Q: The target is large ribosomal subunit protein uL29 from the Patescibacteria group: MKGKISEFRAKSISELEREIQELRKDIAKLRLEVKVNPPKDSNMMMKKRKQLAILSTILGEKREIEKLKQNSKED

The starting binder is an antibody Fv: VH: EVQLVQSGAEVKKPGASVKVSCKASGYNITDFANHWVRQAPGQGLEWIGGIVPQDGFIIYRRKFQGRVTMTADTSTSTVYMELSSLRSEDTAVYYCARLTFLPPAYWGQGTLVTVSS VL: DVQVTQSPSSLSASVGDRVTITCRSSQSDDNEEVVYTLSWYLHKPGKAPQLLIYEFKTRASGVPDRFSGSGSGTDFTLTISSLQPEDFATYYCMQIEDFEATFGQGTKVEIK

This is the structural model for those sequences.
């Protein structure tokens, strides 16, 4: 994924949660692989961790928006 | 409401370190990018680095690599920036910020750090 | 590293004038990403920076209509259609790409 913000913003909370979970699994697998066979591209882990940080931030922002909607319904 | 409240002004000598705190309320800091930005007198805004506590992701601007450390304490909802080997050029107002891909953005009130002999 | 270049560095204008400030981003792997990650901030001495424009053209909540953003590719413009006394400040464009934020050098707008 090219990291387009517009694509991430269009995703639902559920879609983001699933993608984040899968990305965490990929990072965990990569950590085990790096211990055995260090990759030629030393930035691969950093790239995946950056993507995870971006997705996590967008998910947090979407959850915050949903929380505000629920609070205003208590009128 | 979201608030970022920073620790008070500091006066330091060259070669010392400073640790600035930023206490967040109204949101969970673990899920968000927490950035530090400074402005030296007569200068523009300069990004220092950022931390996303949930995943332990930290990135520093190359200029500060080796002198800056960012940490978070999620139990107290506080992020920290420590800058070591201080020089007079490090005199600035330091801001914590939640810079965002989706609005709104939130900023702390700023912390003046003065480095002088 | 991404470079973000603003011009002019300063300008003087009268209340009611139209003011334009330009910003150029040096690098994105995808020019489409620059338009989604480019923001404009207002900063006054003694106050925290204030978000004016995000996604290069969208006004943040509470920002008056006189502020508008435009641009394409890597070239962006902030326009103040009719300068007000409260608008004297330093303006920054900012790009955030891959979690890394880069500010332009700033443009100081002074009221004559």
């Amino acid at each position: 994924m090219k990291g387009k913000i517009s694509e991430f913003r269009a995703k639902s909370i559920s879609e983001l949660e699933r993608e984040i979970q899968e990305l965490r699994k990929d990072i965990a697998k990569l950590r085990l692989e790096v211990k055995v066979n260090p990759p030629k591209d030393s930035n691969m882990m950093m790239k995946k961790r950056k993507q995870l940080a971006i997705l996590s931030t967008i998910l947090g922002e979407k959850r915050e928006i949903e929380k505000l909607k629920q609070n205003s319904k208590e009128d | 409401e979201v608030q970022l409240v920073q620790s008070g002004a500091e006066v330091k000598k060259p070669g010392a370190s400073v640790k600035v705190s930023c206490k967040a309320s109204g949101y969970n800091i673990t899920d968000f990018a927490n950035h530090w930005v400074r402005q030296a007198p007569g200068q523009g805004l300069e990004w220092i680095g950022g931390i996303v506590p949930q995943d332990g992701f930290i990135i520093y601007r190359r200029k500060f690599q080796g002198r800056v450390t960012m940490t978070a304490d999620t139990s107290t909802s506080t992020v920290y920036m420590e800058l070591s080997s201080l020089r007079s050029e490090d005199t600035a107002v330091y801001y914590c910020a939640r810079l965002t891909f989706l609005p709104p953005a939130y900023w702390g009130q700023g912390t003046l750090v003065t480095v002088s002999s | 590293d991404v470079q973000v270049t603003q011009s002019p560095s300063s300008l003087s204008a009268s209340v009611g004038d139209r003011v334009t400030i330009t910003c150029r981003s040096s690098q994105s792997d995808d020019n489409e990403e620059v338009v989604y990650t480019l923001s404009w901030y207002l900063h006054k001495p003694g106050k925290a920076p204030q978000l004016l424009i995000y996604e290069f053209k969208t006004r943040a909540s509470g920002v008056p209509d006189r502020f508008s953003g435009s641009g394409s590719g890597t070239d962006f413009t902030l326009t103040i259609s009719s300068l007000q006394p409260e608008d004297f400040a330093t303006y920054y464009c900012m790009q955030i790409e891959d979690f890394e934020a880069t500010f332009g050098q700033g443009t100081k707008v002074e009221i004559k």

Where does it sit?

A: On a mostly helical surface, including K4 to R9 and M46 to E64. Numbering is sequential along each chain; antibody residues are marked VH or VL, and unmarked residues are the target's. All structures and binding effects here are computed, and only experiments could confirm them.

Q: The first mutant has E to Q at VL position 55, which salt-bridges R9, and D to M at VL position 98, which rests against K50. Is it predicted to strengthen or weaken binding?

A: To weaken it, and no reliable pose emerges. Removing acids beside basic target residues may be the cost, though neither substitution is isolated.

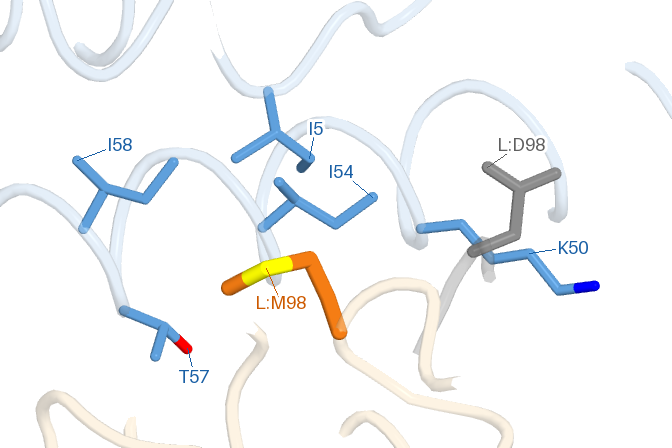
D to M at VL position 98, overlaid on the earlier pose near K50 and I54, with the old side chain gray, the new orange and target residues blue. The close-ups each come from a single predicted structure, whose polar contacts are dashed; the text follows the consensus of the predictions, so the two can differ.

Q: Would R to S at VH position 98, which pairs with E64, plus D to I at VL position 98, beside K50, change binding?

A: Yes, it is predicted to weaken. The pose is uncertain, but serine cannot preserve the E64 salt bridge.

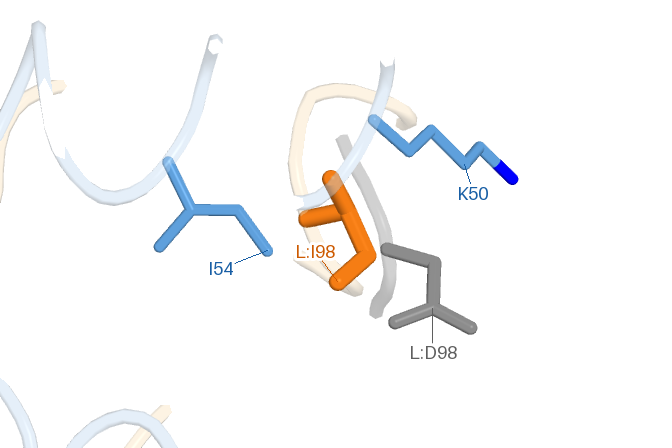
D to I at VL position 98, near K50 and I54.

Q: VH F32 lies against G60 and E61, and VH F57 against M46, R49, K50 and A53. Does F to T at position 32 with F to Y at position 57 reduce affinity?

A: No, predicted affinity holds. Threonine only grazes the target, while tyrosine keeps K50 and A53. New bonds from VH Y106 to E64 and VL D98 to K50 may offset the lost packing.

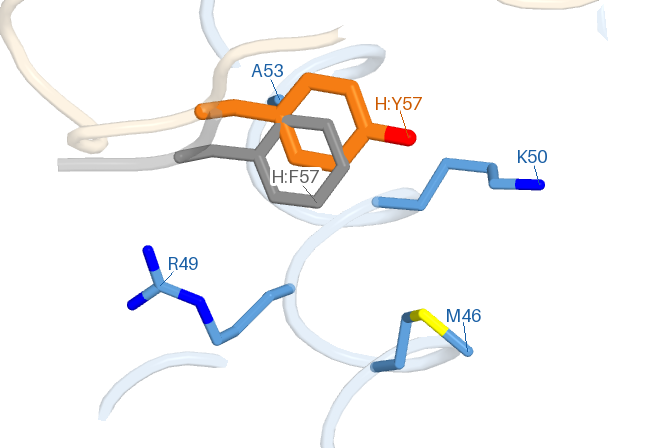
F to Y at VH position 57, near M46, R49, K50 and A53.

Q: VL E33 hydrogen-bonds to the backbone of K4 and I5. If built, would E to D at position 33 beat the starting design?

A: Probably not; they are predicted to be even. The shorter acid makes the same backbone bonds.

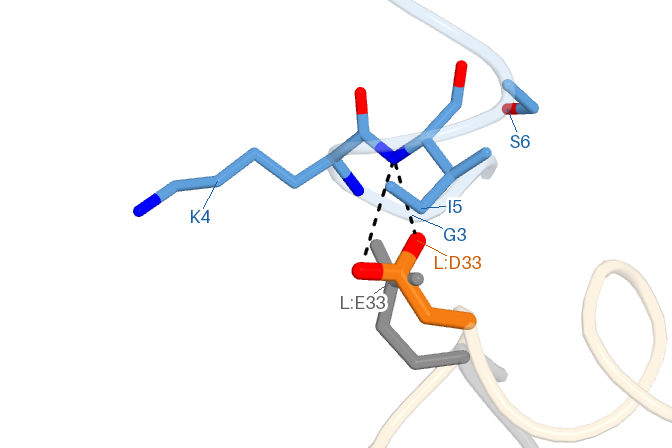
E to D at VL position 33, near G3, K4, I5 and S6.

Q: VH L102 touches R9 and E61. Is L to N at position 102 predicted to strengthen or weaken binding?

A: Neither. Asparagine keeps the backbone bond to E61 and adds hydrogen bonds to both residues, apparently an even trade for leucine's packing.

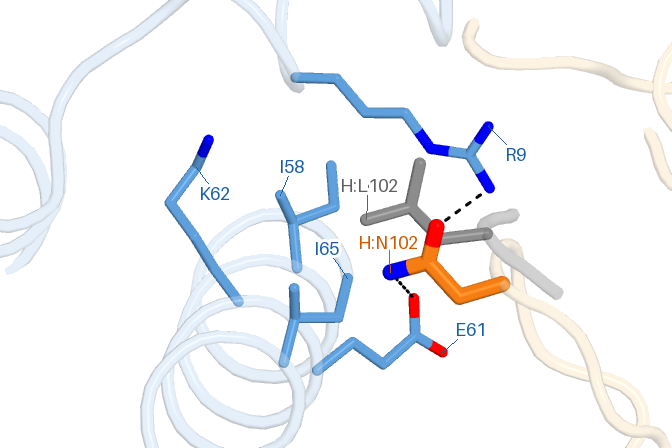
L to N at VH position 102, near R9 and E61.

Q: VH V52 touches A53. Would V to F at position 52 change binding?

A: Yes, predicted binding is far stronger, and this becomes the current lead. The ring spans L52, A53 and S56, while the backbones of VH D31 and VH A33 bond to S56 and T57. A closer fit along the helix seems to outweigh losses such as the salt bridge from VH D55 to R24.

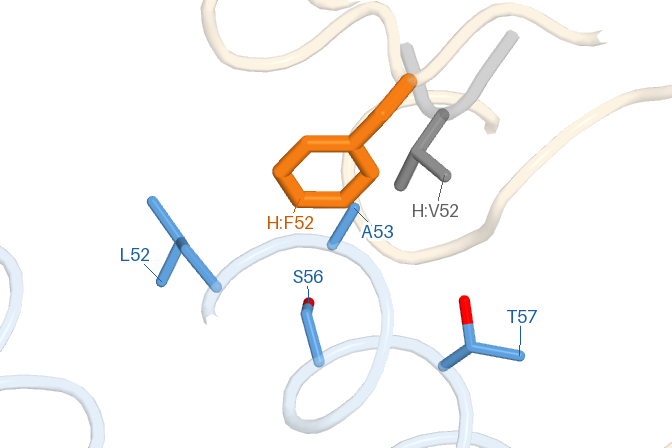
V to F at VH position 52, near L52, A53 and S56.

Q: VH L102 now contacts E61 and I65, and VL E33 holds K4, I5 and S6. Does L to I at VH position 102 with E to D at VL position 33 reduce affinity?

A: Yes, predicted affinity falls. Isoleucine meets R9, E61 and K62 but misses I65, and aspartate loses the S6 bonds. Either could matter, although this aspartate is tolerated in the starting design.

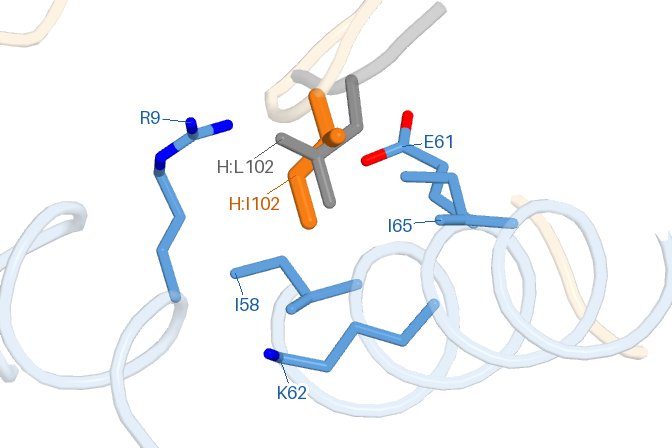
L to I at VH position 102, near R9, E61, K62 and I65.

Q: Take P to S at VH position 104, which has no stable contact, and F to G at VL position 99, which covers K50 and A53. Would that beat the current lead?

A: Probably not; it is expected to fall short. Serine makes no lasting contact and glycine just brushes I54. Losing the ring is a plausible but unisolated cause.

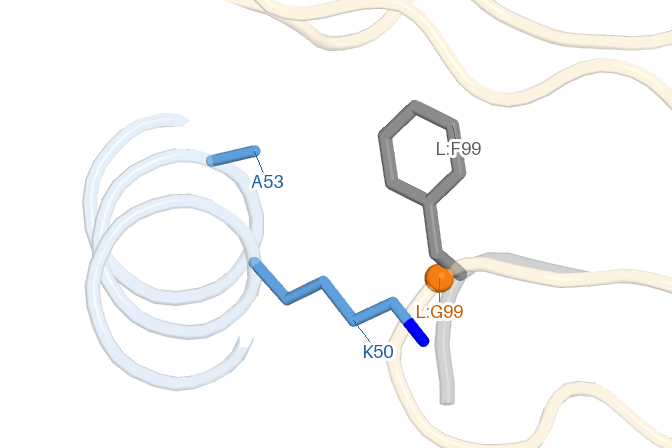
F to G at VL position 99, near K50 and A53.

Q: Is F to L at VH position 52, replacing the ring over L52, A53 and S56, predicted to strengthen or weaken binding?

A: To weaken it greatly. Like valine, leucine reaches only A53, and the backbone bonds to S56 and T57 disappear. Hydrophobicity alone seems insufficient without the ring's breadth.

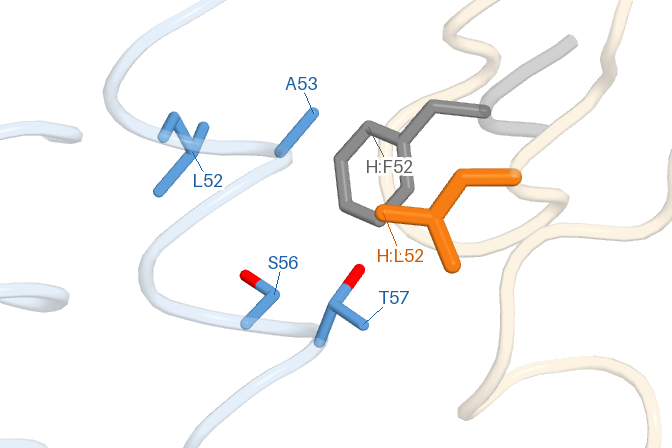
F to L at VH position 52, near L52, A53 and S56.

Q: VH P103 grazes I65. Would P to D at position 103 change binding?

A: Essentially no, by prediction. Aspartate only skims E61 and I65, and packing gained elsewhere may balance contacts lost by VL E33.

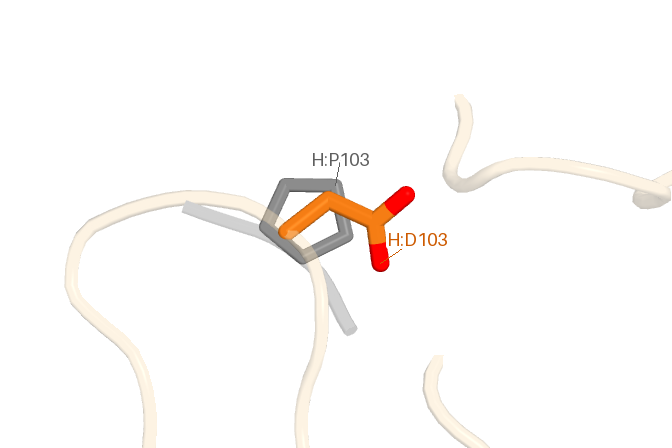
P to D at VH position 103, with no target residue close enough to draw.

Q: VH F52 covers L52, A53 and S56, and VH F101 nestles among I5, I54, T57 and I58. Does F to D at position 52 with F to L at position 101 reduce affinity?

A: Yes, predicted affinity drops sharply, with no dependable pose. Stripping both rings from largely nonpolar patches probably explains it, but their shares are unknown.

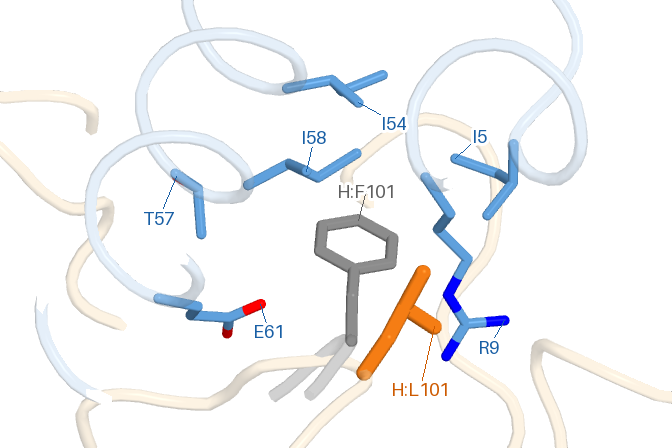
F to L at VH position 101, overlaid on the earlier pose near I5, I54, T57 and I58.

Q: VH Q54 hydrogen-bonds to R24, while VH P104 has no regular partner. Would Q to Y at position 54 with P to S at position 104 beat the current lead?

A: Most likely, yes; predicted binding improves and both are carried forward. Tyrosine keeps the hydrogen bond and lays its ring against R24 and L52, while serine only brushes E61 and E64.

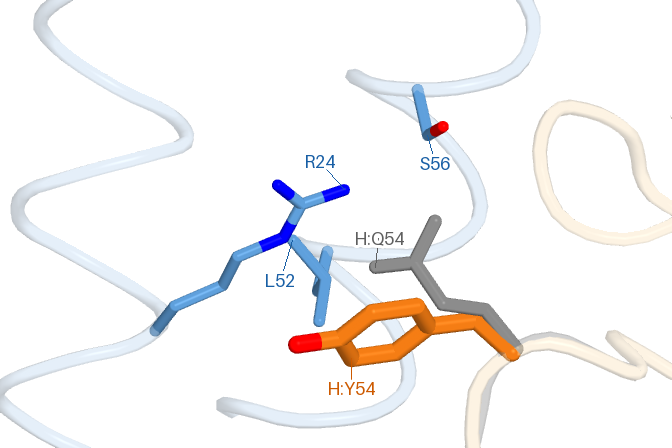
Q to Y at VH position 54, near R24, L52 and S56.

Q: VL I96 makes no consistent contact. Is I to Y at position 96 predicted to strengthen or weaken binding?

A: Neither. Tyrosine also fails to engage the target, though some VH contacts shift.

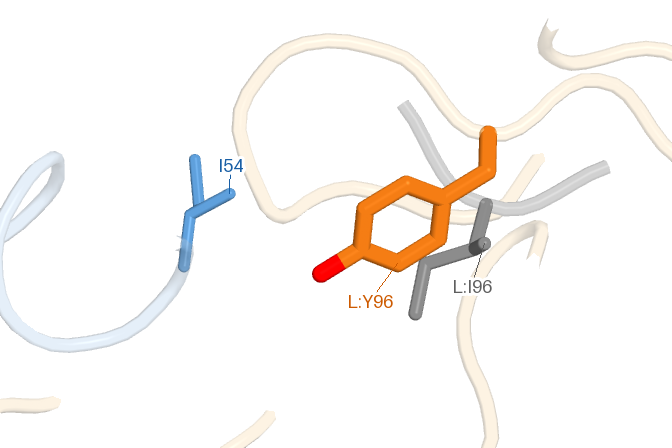
I to Y at VL position 96, near I54.

Q: Would reverting S to P at VH position 104, giving up light contact with E61 and E64, change binding?

A: No, modelled binding is about the same, with proline again unengaged. That points to VH Y54 as the source of the earlier gain. The current lead keeps serine.

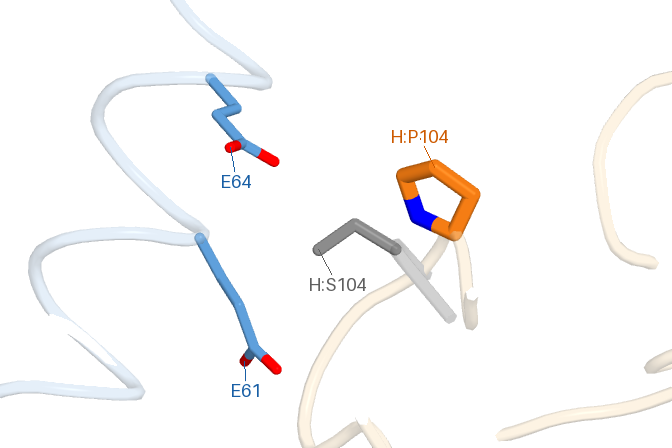
S to P at VH position 104, near E61 and E64.

Q: VH F32 covers T57, G60 and E61, and VL D29 grazes K2. Does F to V at VH position 32 with D to I at VL position 29 reduce affinity?

A: Yes, computed affinity declines. Valine keeps only T57, isoleucine meets M1, and VL D30 loses its salt bridge to K4. Either substitution could be responsible.

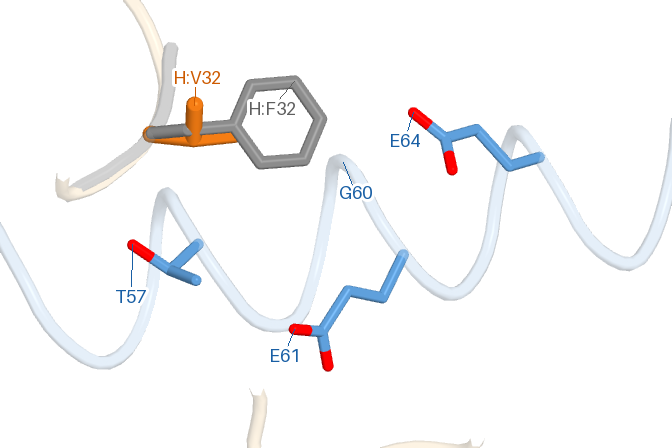
F to V at VH position 32, near T57, G60 and E61.

Q: Would F to H at VH position 101, the ring among I5, I54, T57 and I58, beat the current lead?

A: Probably not; the prediction puts them level. Histidine retains only I5, so the contacts do not explain this tolerance.

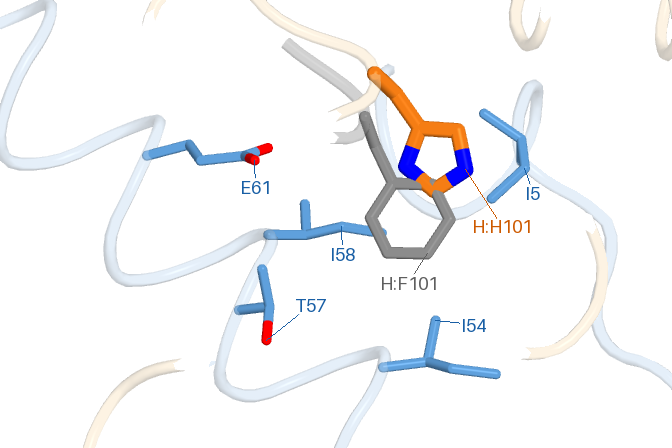
F to H at VH position 101, near I5, I54, T57 and I58.

Q: VH I59 leans on K50, and VH P103 now on I65. Is I to L at position 59 with P to D at position 103 predicted to strengthen or weaken binding?

A: To strengthen it, so both join the current lead. The reason is unclear: leucine hardly reaches K50, and aspartate keeps I65 but sits near the like-charged E61. New packing of VH L102 against K62 may help.

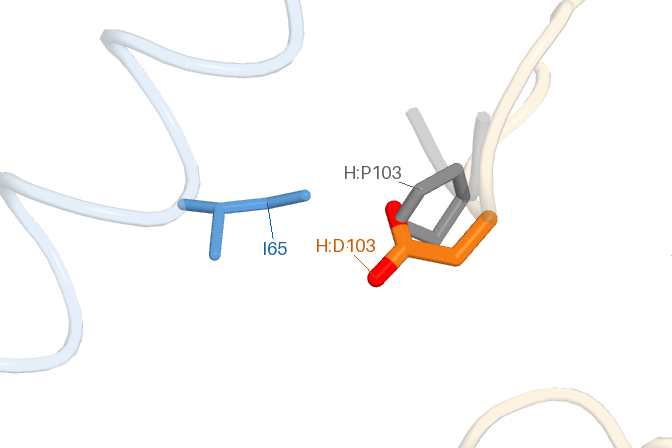
P to D at VH position 103, near I65.

Q: VH D55 now salt-bridges R49, and VL E33 holds K4, I5 and S6. Would D to Y at VH position 55 with E to A at VL position 33 change binding?

A: Yes, predicted binding is far weaker, and no trustworthy pose remains. Losing both carboxylates probably removes polar anchors from separate parts of the site.

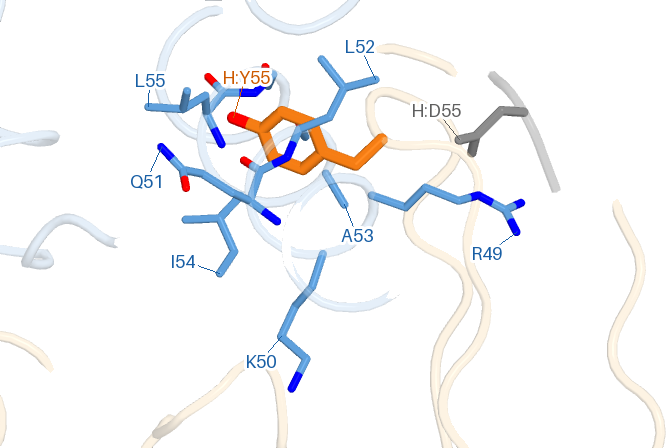
D to Y at VH position 55, overlaid on the earlier pose near R49, L52 and S56.

Q: Which design comes out best?

A: The one carrying VH F52, Y54, L59, D103 and S104, with VL unchanged. Its interface is confidently modelled, and it is predicted to bind far better than the start: VH: EVQLVQSGAEVKKPGASVKVSCKASGYNITDFANHWVRQAPGQGLEWIGGIFPYDGFILYRRKFQGRVTMTADTSTSTVYMELSSLRSEDTAVYYCARLTFLDSAYWGQGTLVTVSS VL: DVQVTQSPSSLSASVGDRVTITCRSSQSDDNEEVVYTLSWYLHKPGKAPQLLIYEFKTRASGVPDRFSGSGSGTDFTLTISSLQPEDFATYYCMQIEDFEATFGQGTKVEIK

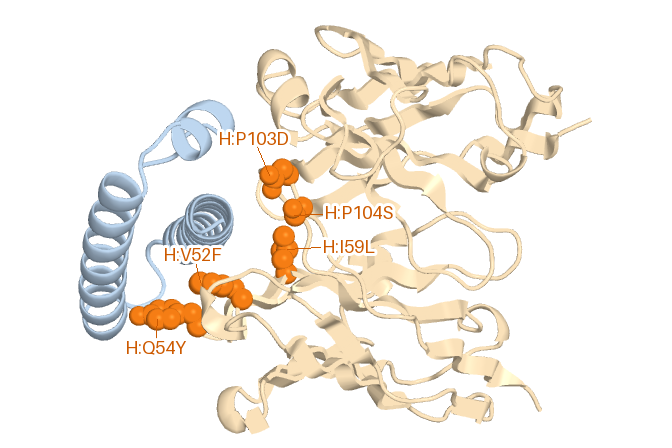
The final complex, with the target pale blue, the binder pale orange and substituted side chains as orange spheres.

Q: What does this target want from a binder?

A: The predictions favor aromatic rings along the target's helix: above all VH F52 over L52, A53 and S56, then VH Y54 against L52 and R24. VH F32, VH F57, VH F101 and VL F99 extend the packing, though VH position 101 tolerates histidine and neighboring VH position 102 asparagine.

Around that core they favor complementary charges, pairing VH D55 with R49, VH R98 with E64, VL D30 with K4 and VL E55 with R9, while VL E33 hydrogen-bonds to I5 and S6. They argue against a smaller aliphatic residue at VH position 52 and, on the evidence of paired substitutions only, against removing the charged anchors or the VL F99 ring.